User: Here is the target, an acyl carrier protein from Betaproteobacteria: MDILTVIRDFLHDRLEIDPATIQPETTLAELQIDSLMLVELIFECEDKFHVTFERDTPAPKNIGELVVIVEEFIAESKKTEQT
And the starting antibody Fv: VH: QVQLVQSGAEVKKPGSSVKVSCKASGGASHLPFVSWVRQAPGQGLEWMGWIFSLFGPTNYAQKFQGRVIITADESSNTAYMELNSLKSEDTAVYYCAKIDLGAGRDSDGGPSYFLVIWGQGTMVTVSS VL: DIVLTQTPLSLPVSLGDQASISCRSSQSVVYHRGNRFVHWYLQKPGQSPKLLIYKNSNRASGVPDRFSGSGSGTDFTLKISRVEAEDLGVYFCSQVDSDGRTTFGAGTKLELK

This is the structural model for those sequences.
Amino acid sequence: MDILTVIRDFLHDRLEIDPATIQPETTLAELQIDSLMLVELIFECEDKFHVTFERDTPAPKNIGELVVIVEEFIAESKKTEQT
Amino acid sequence: QVQLVQSGAEVKKPGSSVKVSCKASGGASHLPFVSWVRQAPGQGLEWMGWIFSLFGPTNYAQKFQGRVIITADESSNTAYMELNSLKSEDTAVYYCAKIDLGAGRDSDGGPSYFLVIWGQGTMVTVSS
Amino acid sequence: DIVLTQTPLSLPVSLGDQASISCRSSQSVVYHRGNRFVHWYLQKPGQSPKLLIYKNSNRASGVPDRFSGSGSGTDFTLKISRVEAEDLGVYFCSQVDSDGRTTFGAGTKLELK
């Protein structure tokens, strides 16, 4: 399951937003995502992709930036699992 | 085995500020999600706010909005609570606590937000 | 804002008694997140609070099975089947609202007669 699909499904389920309107350039402000919803979205991504967001990073402004952040943490998690 | 260790007791004058620290140690000492709770002498527990250290979002109880600042330093696994414009009724023990969202992250309820590990408490006395 | 009403505020017992503590939430409607959870904390004399029960009925690590939690909707209960001396202290229930803000009940002091 790709990261954008996970984000679209979450926002559809929680905020009733049409997934088709959620594009990489769509800002979090346009979607009216507040601090609590952002925390819950991050935990959804951690659960779905089996990662832990363990380092500080600048807050994403739009969906595309969030996808990149999640991709980076997934890649870091795979490196840590090497024996 | 994770422990939260808070800074020591403080005596403050009315109108001043206090900043209490809360450091995670032992085990996997990452402290991503921290709540602050206070308890006045002989009273119950009063929630003040939390910080999620990733991206830095905060949530404050309405009573403390404008007077409380909660911050975190990920590099030292330390959270801070600063309370400004102190009054005598702010005399209390201040606790930090690690928030756990738990295995209860299901599609119906979202995270549960329970306080899994508590610091030892910091007594702040506000007197003339 | 959620108001959690704990009853009783003081519960005198003899060792070996059953004890039952009630927590009632002022909110009866389902939030957009689904079920409402109550958590229980025990504060022993001179100590910090410690997690006892989470999500209505799950015992925290190291909590004996004489502790049980139950409830749904607005009514929640903590039971102790046989009170021991180490169980004495103040019990707080807690709930998180739809804005992610925590509320505590006023506390129930479990004490010897």
Where do they meet?

Model: HC F33, W50, F52 and F55 cover a hydrophobic patch around target L36, L38, V39, I42 and F43, with HC F55 reaching the T57–P60 loop. Acidic target residues lie alongside. All structures and binding changes here are computed, not measured. Antibody residues carry HC (heavy chain) or LC (light chain), unmarked residues are the target's, and numbering is sequential along each chain.

User: What does HC F33L/F55R/P57S/T58L do?

Model: It is predicted to be very harmful. No reliable complex emerges, so the cause is uncertain, but it removes the rings covering V39 and F43 and the pocket around L38 and I42.

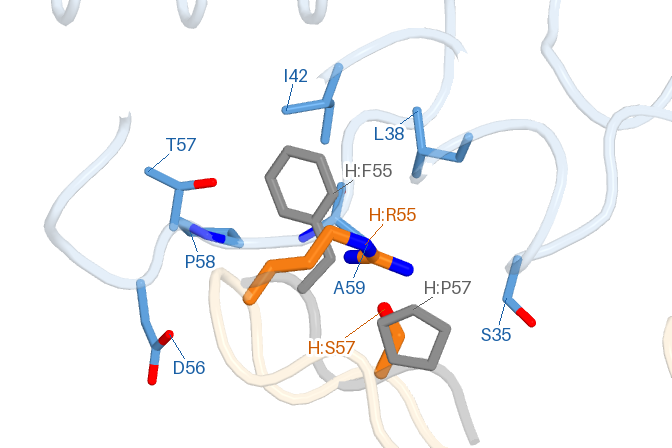
HC F55R/P57S near S35, L38 and I42, with old side chains gray, new ones orange and target residues blue. Only one of the repeated predictions is pictured each time, with dashes for its possible hydrogen bonds; only those that persist from model to model count as bonds in the text.

User: And HC H30S/L101R/G110T/P111Y?

Model: This design is predicted to be very helpful and becomes the parent sequence. HC R101 keeps leucine's contact with F43 and adds salt bridges to E46 and D47. HC Y111 retains proline's contact with E40, adds F43, and hydrogen-bonds to E44 and D47. Both plausibly suit a hydrophobic surface edged with acids, though neither is tested alone. HC S30 gives up E54, and HC position 110 still makes no lasting contact.

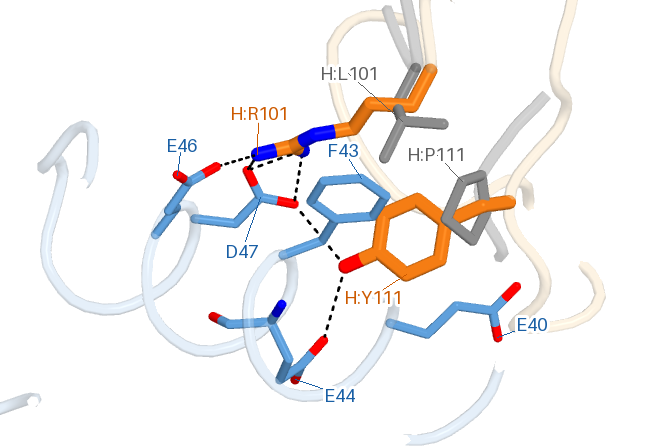
HC L101R/P111Y with E40, F43, E44, E46 and D47.

User: What about HC Y113P with LC D99N?

Model: The pair is predicted to be very harmful, so the parent sequence stays. HC Y113 rests against L36, E40 and F43 and hydrogen-bonds to E40; proline does none of this. LC position 99 only grazes L36 either way.

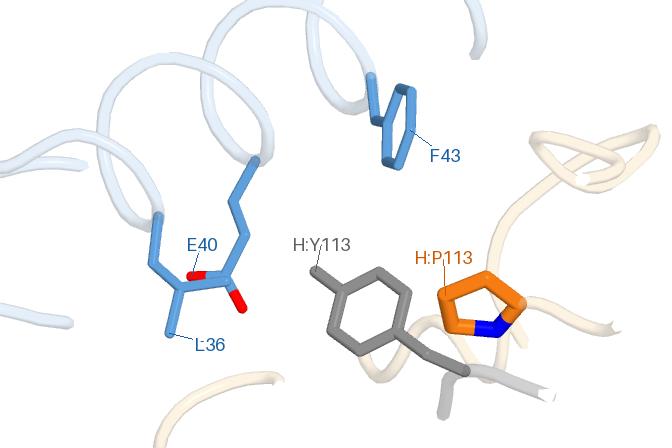
HC Y113P beside L36, E40 and F43.

User: HC S53R/G109T?

Model: This is predicted to be helpful, and joins the parent sequence. Where serine only brushes D56, HC R53 lies against it and hydrogen-bonds to the E54 backbone, probably a good use of a long, positive side chain by an acidic loop. HC T109 loses a faint contact with R14, and neighbouring hydrogen bonds rearrange, so credit is uncertain.

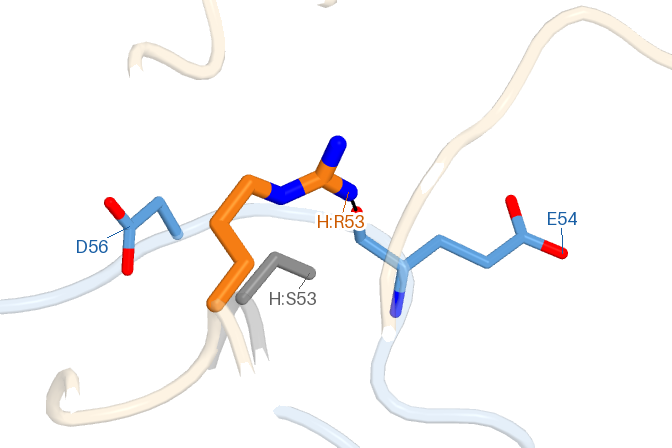
HC S53R with E54 and D56.

User: How does HC W50P/F55Y/T58S/Y111H fare?

Model: It is predicted to be very harmful, with no dependable binding mode. Losing tryptophan's broad cover of S35, L36 and V39 may matter, as may adding a hydroxyl to the pocket ring.

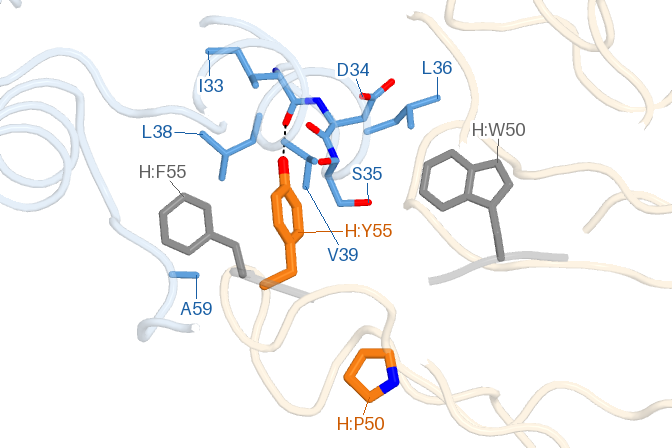
HC W50P/F55Y near S35, L36, L38 and V39.

User: HC F33Y/F55R/R101K with LC S98A?

Model: These substitutions are predicted to be very harmful. The antibody shifts, and HC R55 hydrogen-bonds to the loop backbone instead of filling the pocket, which probably suits a charge poorly. HC Y33 loses V39, and HC K101 loses the salt bridges.

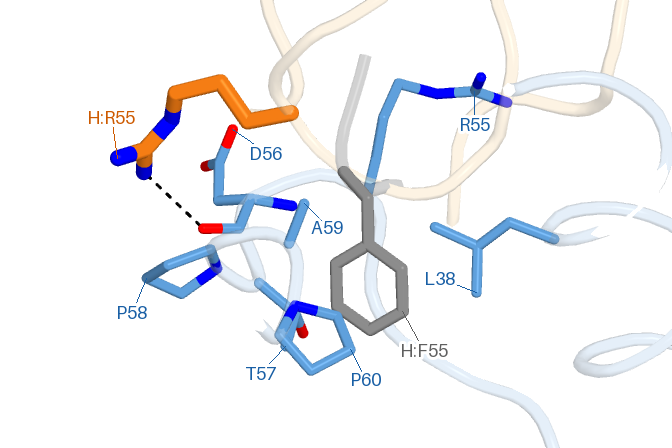
HC F55R near L38 and the R55–P60 loop.

User: And HC S107I/Y113I?

Model: That is predicted to be harmful. HC I107 gains just a glancing contact with R14, while HC I113 loses L36 and E40. Hydrophobicity alone apparently cannot replace tyrosine's reach and hydroxyl.

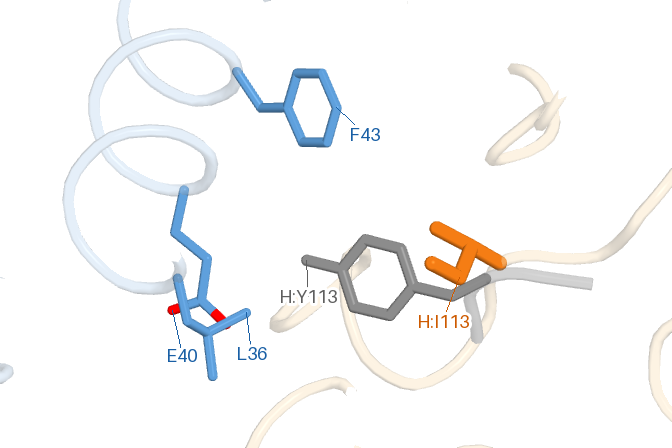
HC Y113I beside L36, E40 and F43.

User: What about LC D99E/G100Y?

Model: The design is predicted to be very harmful. Unlike glycine, LC Y100 settles against L36 and hydrogen-bonds to E40, and LC E99 avoids aspartate's close approach to D34. However, HC W50 loses S35 and V39, so the new ring may disturb more valuable packing.

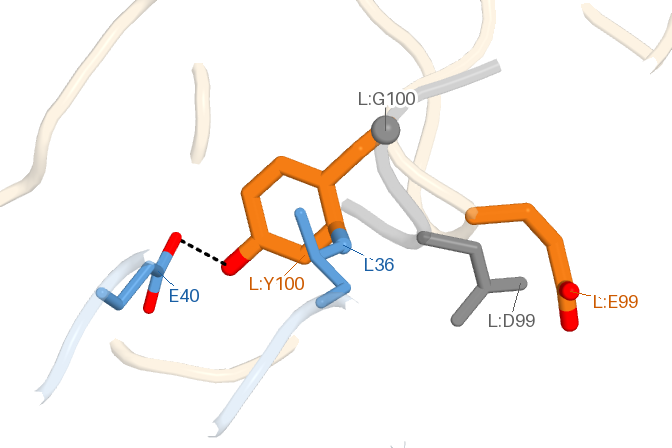
LC D99E/G100Y with L36 and E40.

User: HC F55N/Y113H?

Model: Together they are predicted to be very harmful, leaving no trustworthy complex. Asparagine seems too small and polar for the pocket, and histidine may not reproduce tyrosine's bond to E40.

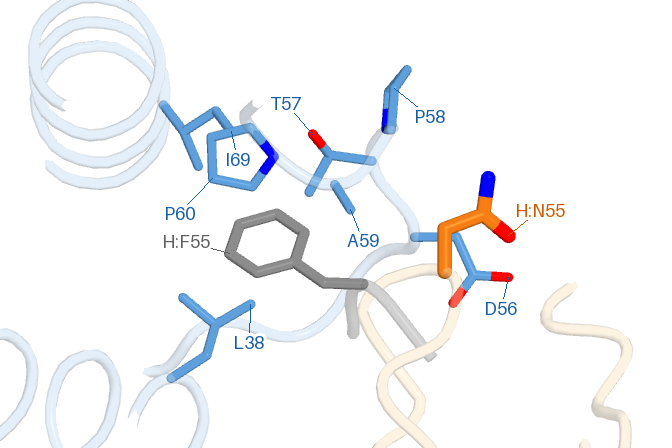
HC F55N near L38, T57, P60 and I69.

User: How about HC L54P/R101K?

Model: It is predicted to be harmful. Lysine keeps F43 and both salt bridges here, which points toward the proline: it keeps F53 but loses I42, and neighbouring HC F55 slips off L38 and L66.

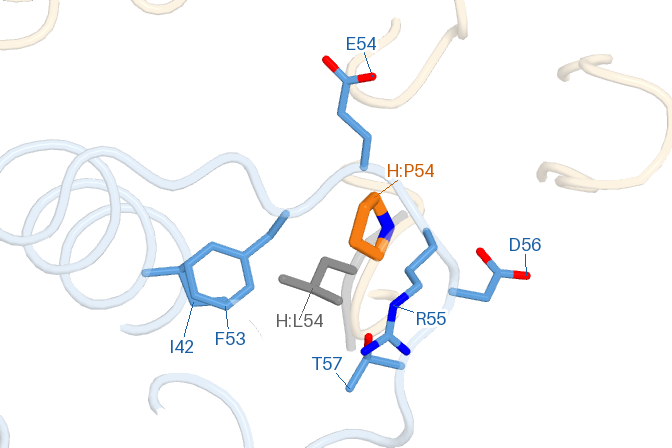
HC L54P with I42, F53 and E54.

User: HC F52G/F55I?

Model: This combination is predicted to be very harmful, and its placement is unresolved. Glycine removes the ring spanning V39, I42 and F43, and isoleucine probably fills less of the pocket.

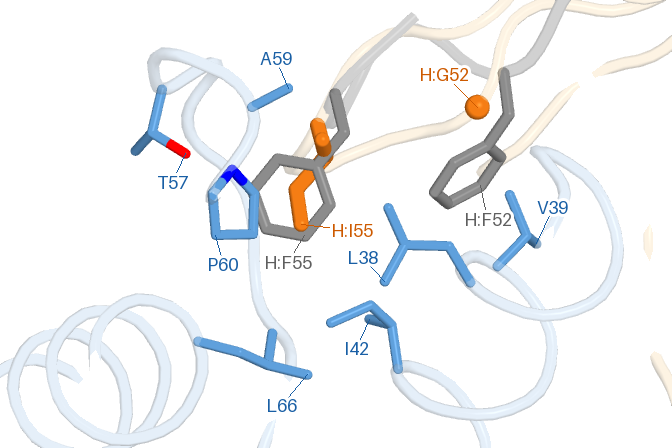
HC F52G/F55I near L38, V39 and I42.

User: And HC F33P/F55I/Y113W with LC D99Y?

Model: These too are predicted to be very harmful. Without a credible complex no single substitution can be blamed, although rings on the hydrophobic patch are again removed.

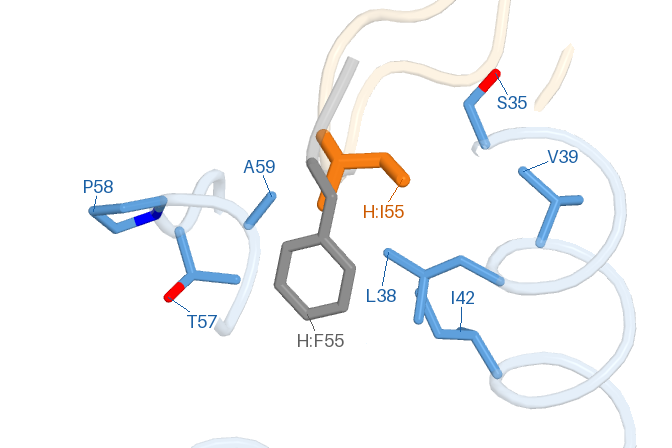
HC F55I near L38, I42 and T57.

User: What does HC R105L with LC D99I do?

Model: It is predicted to be harmless, with no clear gain, so the parent sequence stays. Leucine abandons arginine's packing against D47 and H50 and its hydrogen bonds to V51 and T52. Either these edge contacts add little, or removing the LC charge near D34 compensates.

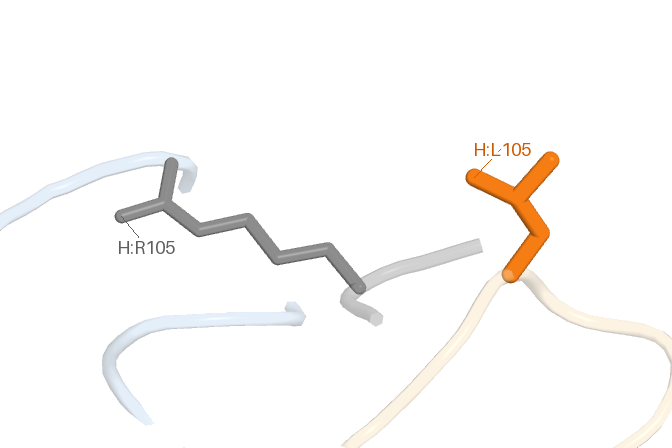
HC R105L, with the old binder overlaid on the new pose and no target residue close enough to draw.

User: HC L54Q/P57Q/R105H with LC S98F?

Model: The set is predicted to be harmful. HC Q54 trades I42 for hydrogen bonds to the loop backbone, HC Q57 adds one to S35, and HC H105 retains only a trace of contact with D47. The new polar contacts apparently fail to repay the losses.

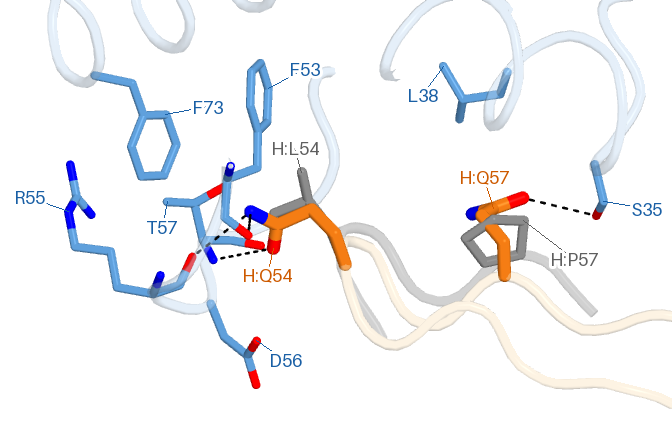
HC L54Q/P57Q with S35, F53, R55 and T57.

User: What about HC L54R/F55Y/G104K with LC R33L?

Model: This is predicted to be very harmful. HC R54 gains a salt bridge to D56 but leaves I42, and HC Y55 loses P58 and A59. HC K104 pairs with E44 yet approaches positive R14, while LC L33 forfeits the salt bridge to E40. Any of these could contribute.

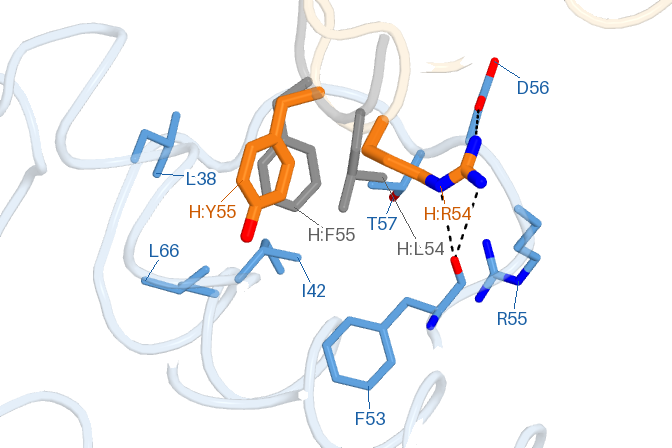
HC L54R/F55Y with L38, I42, F53 and D56.

User: HC T58L with LC D99R?

Model: The pair is predicted to be harmful. HC position 58 keeps its backbone hydrogen bond to S35, and LC R99 forms no salt bridge with D34. The contacts do not explain the decline.

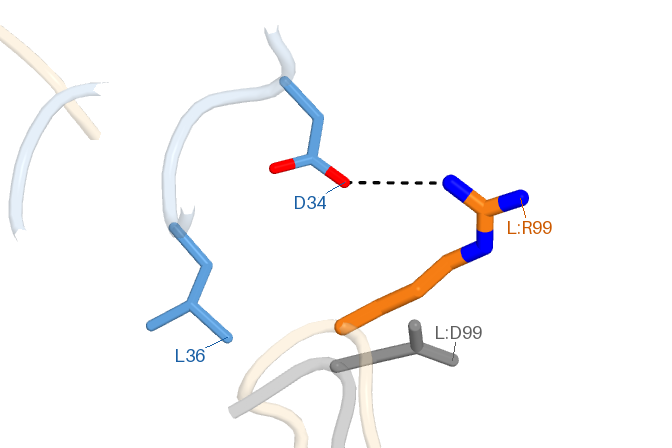
LC D99R near D34 and L36.

User: And HC W50F/Y111R?

Model: It is predicted to be very harmful. HC F50 only skims L36, losing S35 and V39, while HC R111 forms a salt bridge with E40 but leaves F43. Charge pairing seems a poor exchange for aromatic coverage.

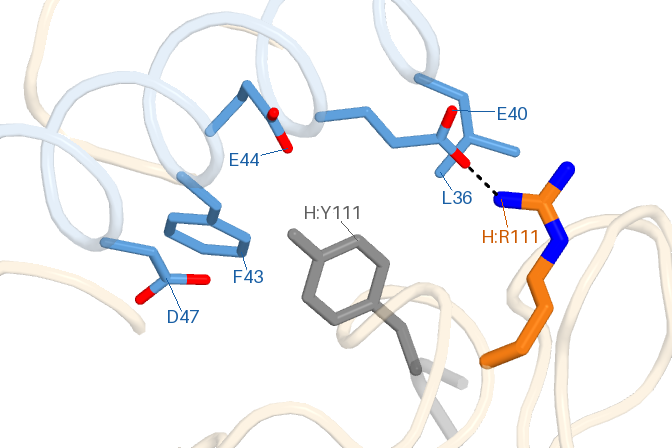
HC Y111R near E40, F43 and E44.

User: Which design is best overall?

Model: The parent sequence carrying HC H30S/S53R/L101R/G109T/G110T/P111Y, predicted to bind far better than the start: VH: QVQLVQSGAEVKKPGSSVKVSCKASGGASSLPFVSWVRQAPGQGLEWMGWIFRLFGPTNYAQKFQGRVIITADESSNTAYMELNSLKSEDTAVYYCAKIDRGAGRDSDTTYSYFLVIWGQGTMVTVSS VL: DIVLTQTPLSLPVSLGDQASISCRSSQSVVYHRGNRFVHWYLQKPGQSPKLLIYKNSNRASGVPDRFSGSGSGTDFTLKISRVEAEDLGVYFCSQVDSDGRTTFGAGTKLELK

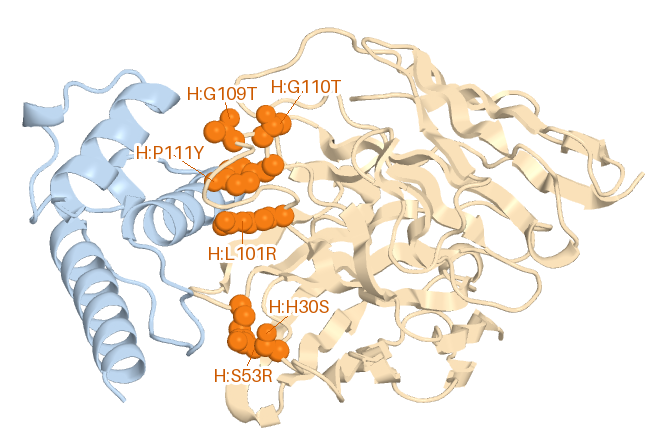
The final complex, target pale blue and binder pale orange, with changed side chains as orange spheres.

User: What does this target want from a binder?

Model: The predictions favor an aromatic core with positive and hydrogen-bonding side chains around it, though substitutions come in groups, so individual roles are inferred. The core is HC F55 in the pocket lined by L38, I42, T57–P60, L66 and I69, HC F33, W50 and F52 over V39 and its neighbours, and hydrophobic HC L54 against I42 and F53. Tyrosines at HC 111 and 113 suit the boundary where L36 and F43 meet E40. Arginine at HC 101 reaches E46 and D47, and at HC 53 the E54–D56 loop.

They disfavor shrinking the core rings or making them polar, adding bulk at LC 100, and trading hydrophobic packing for extra hydrogen bonds or salt bridges. No design that removes the negative charge at LC 99 shows a gain.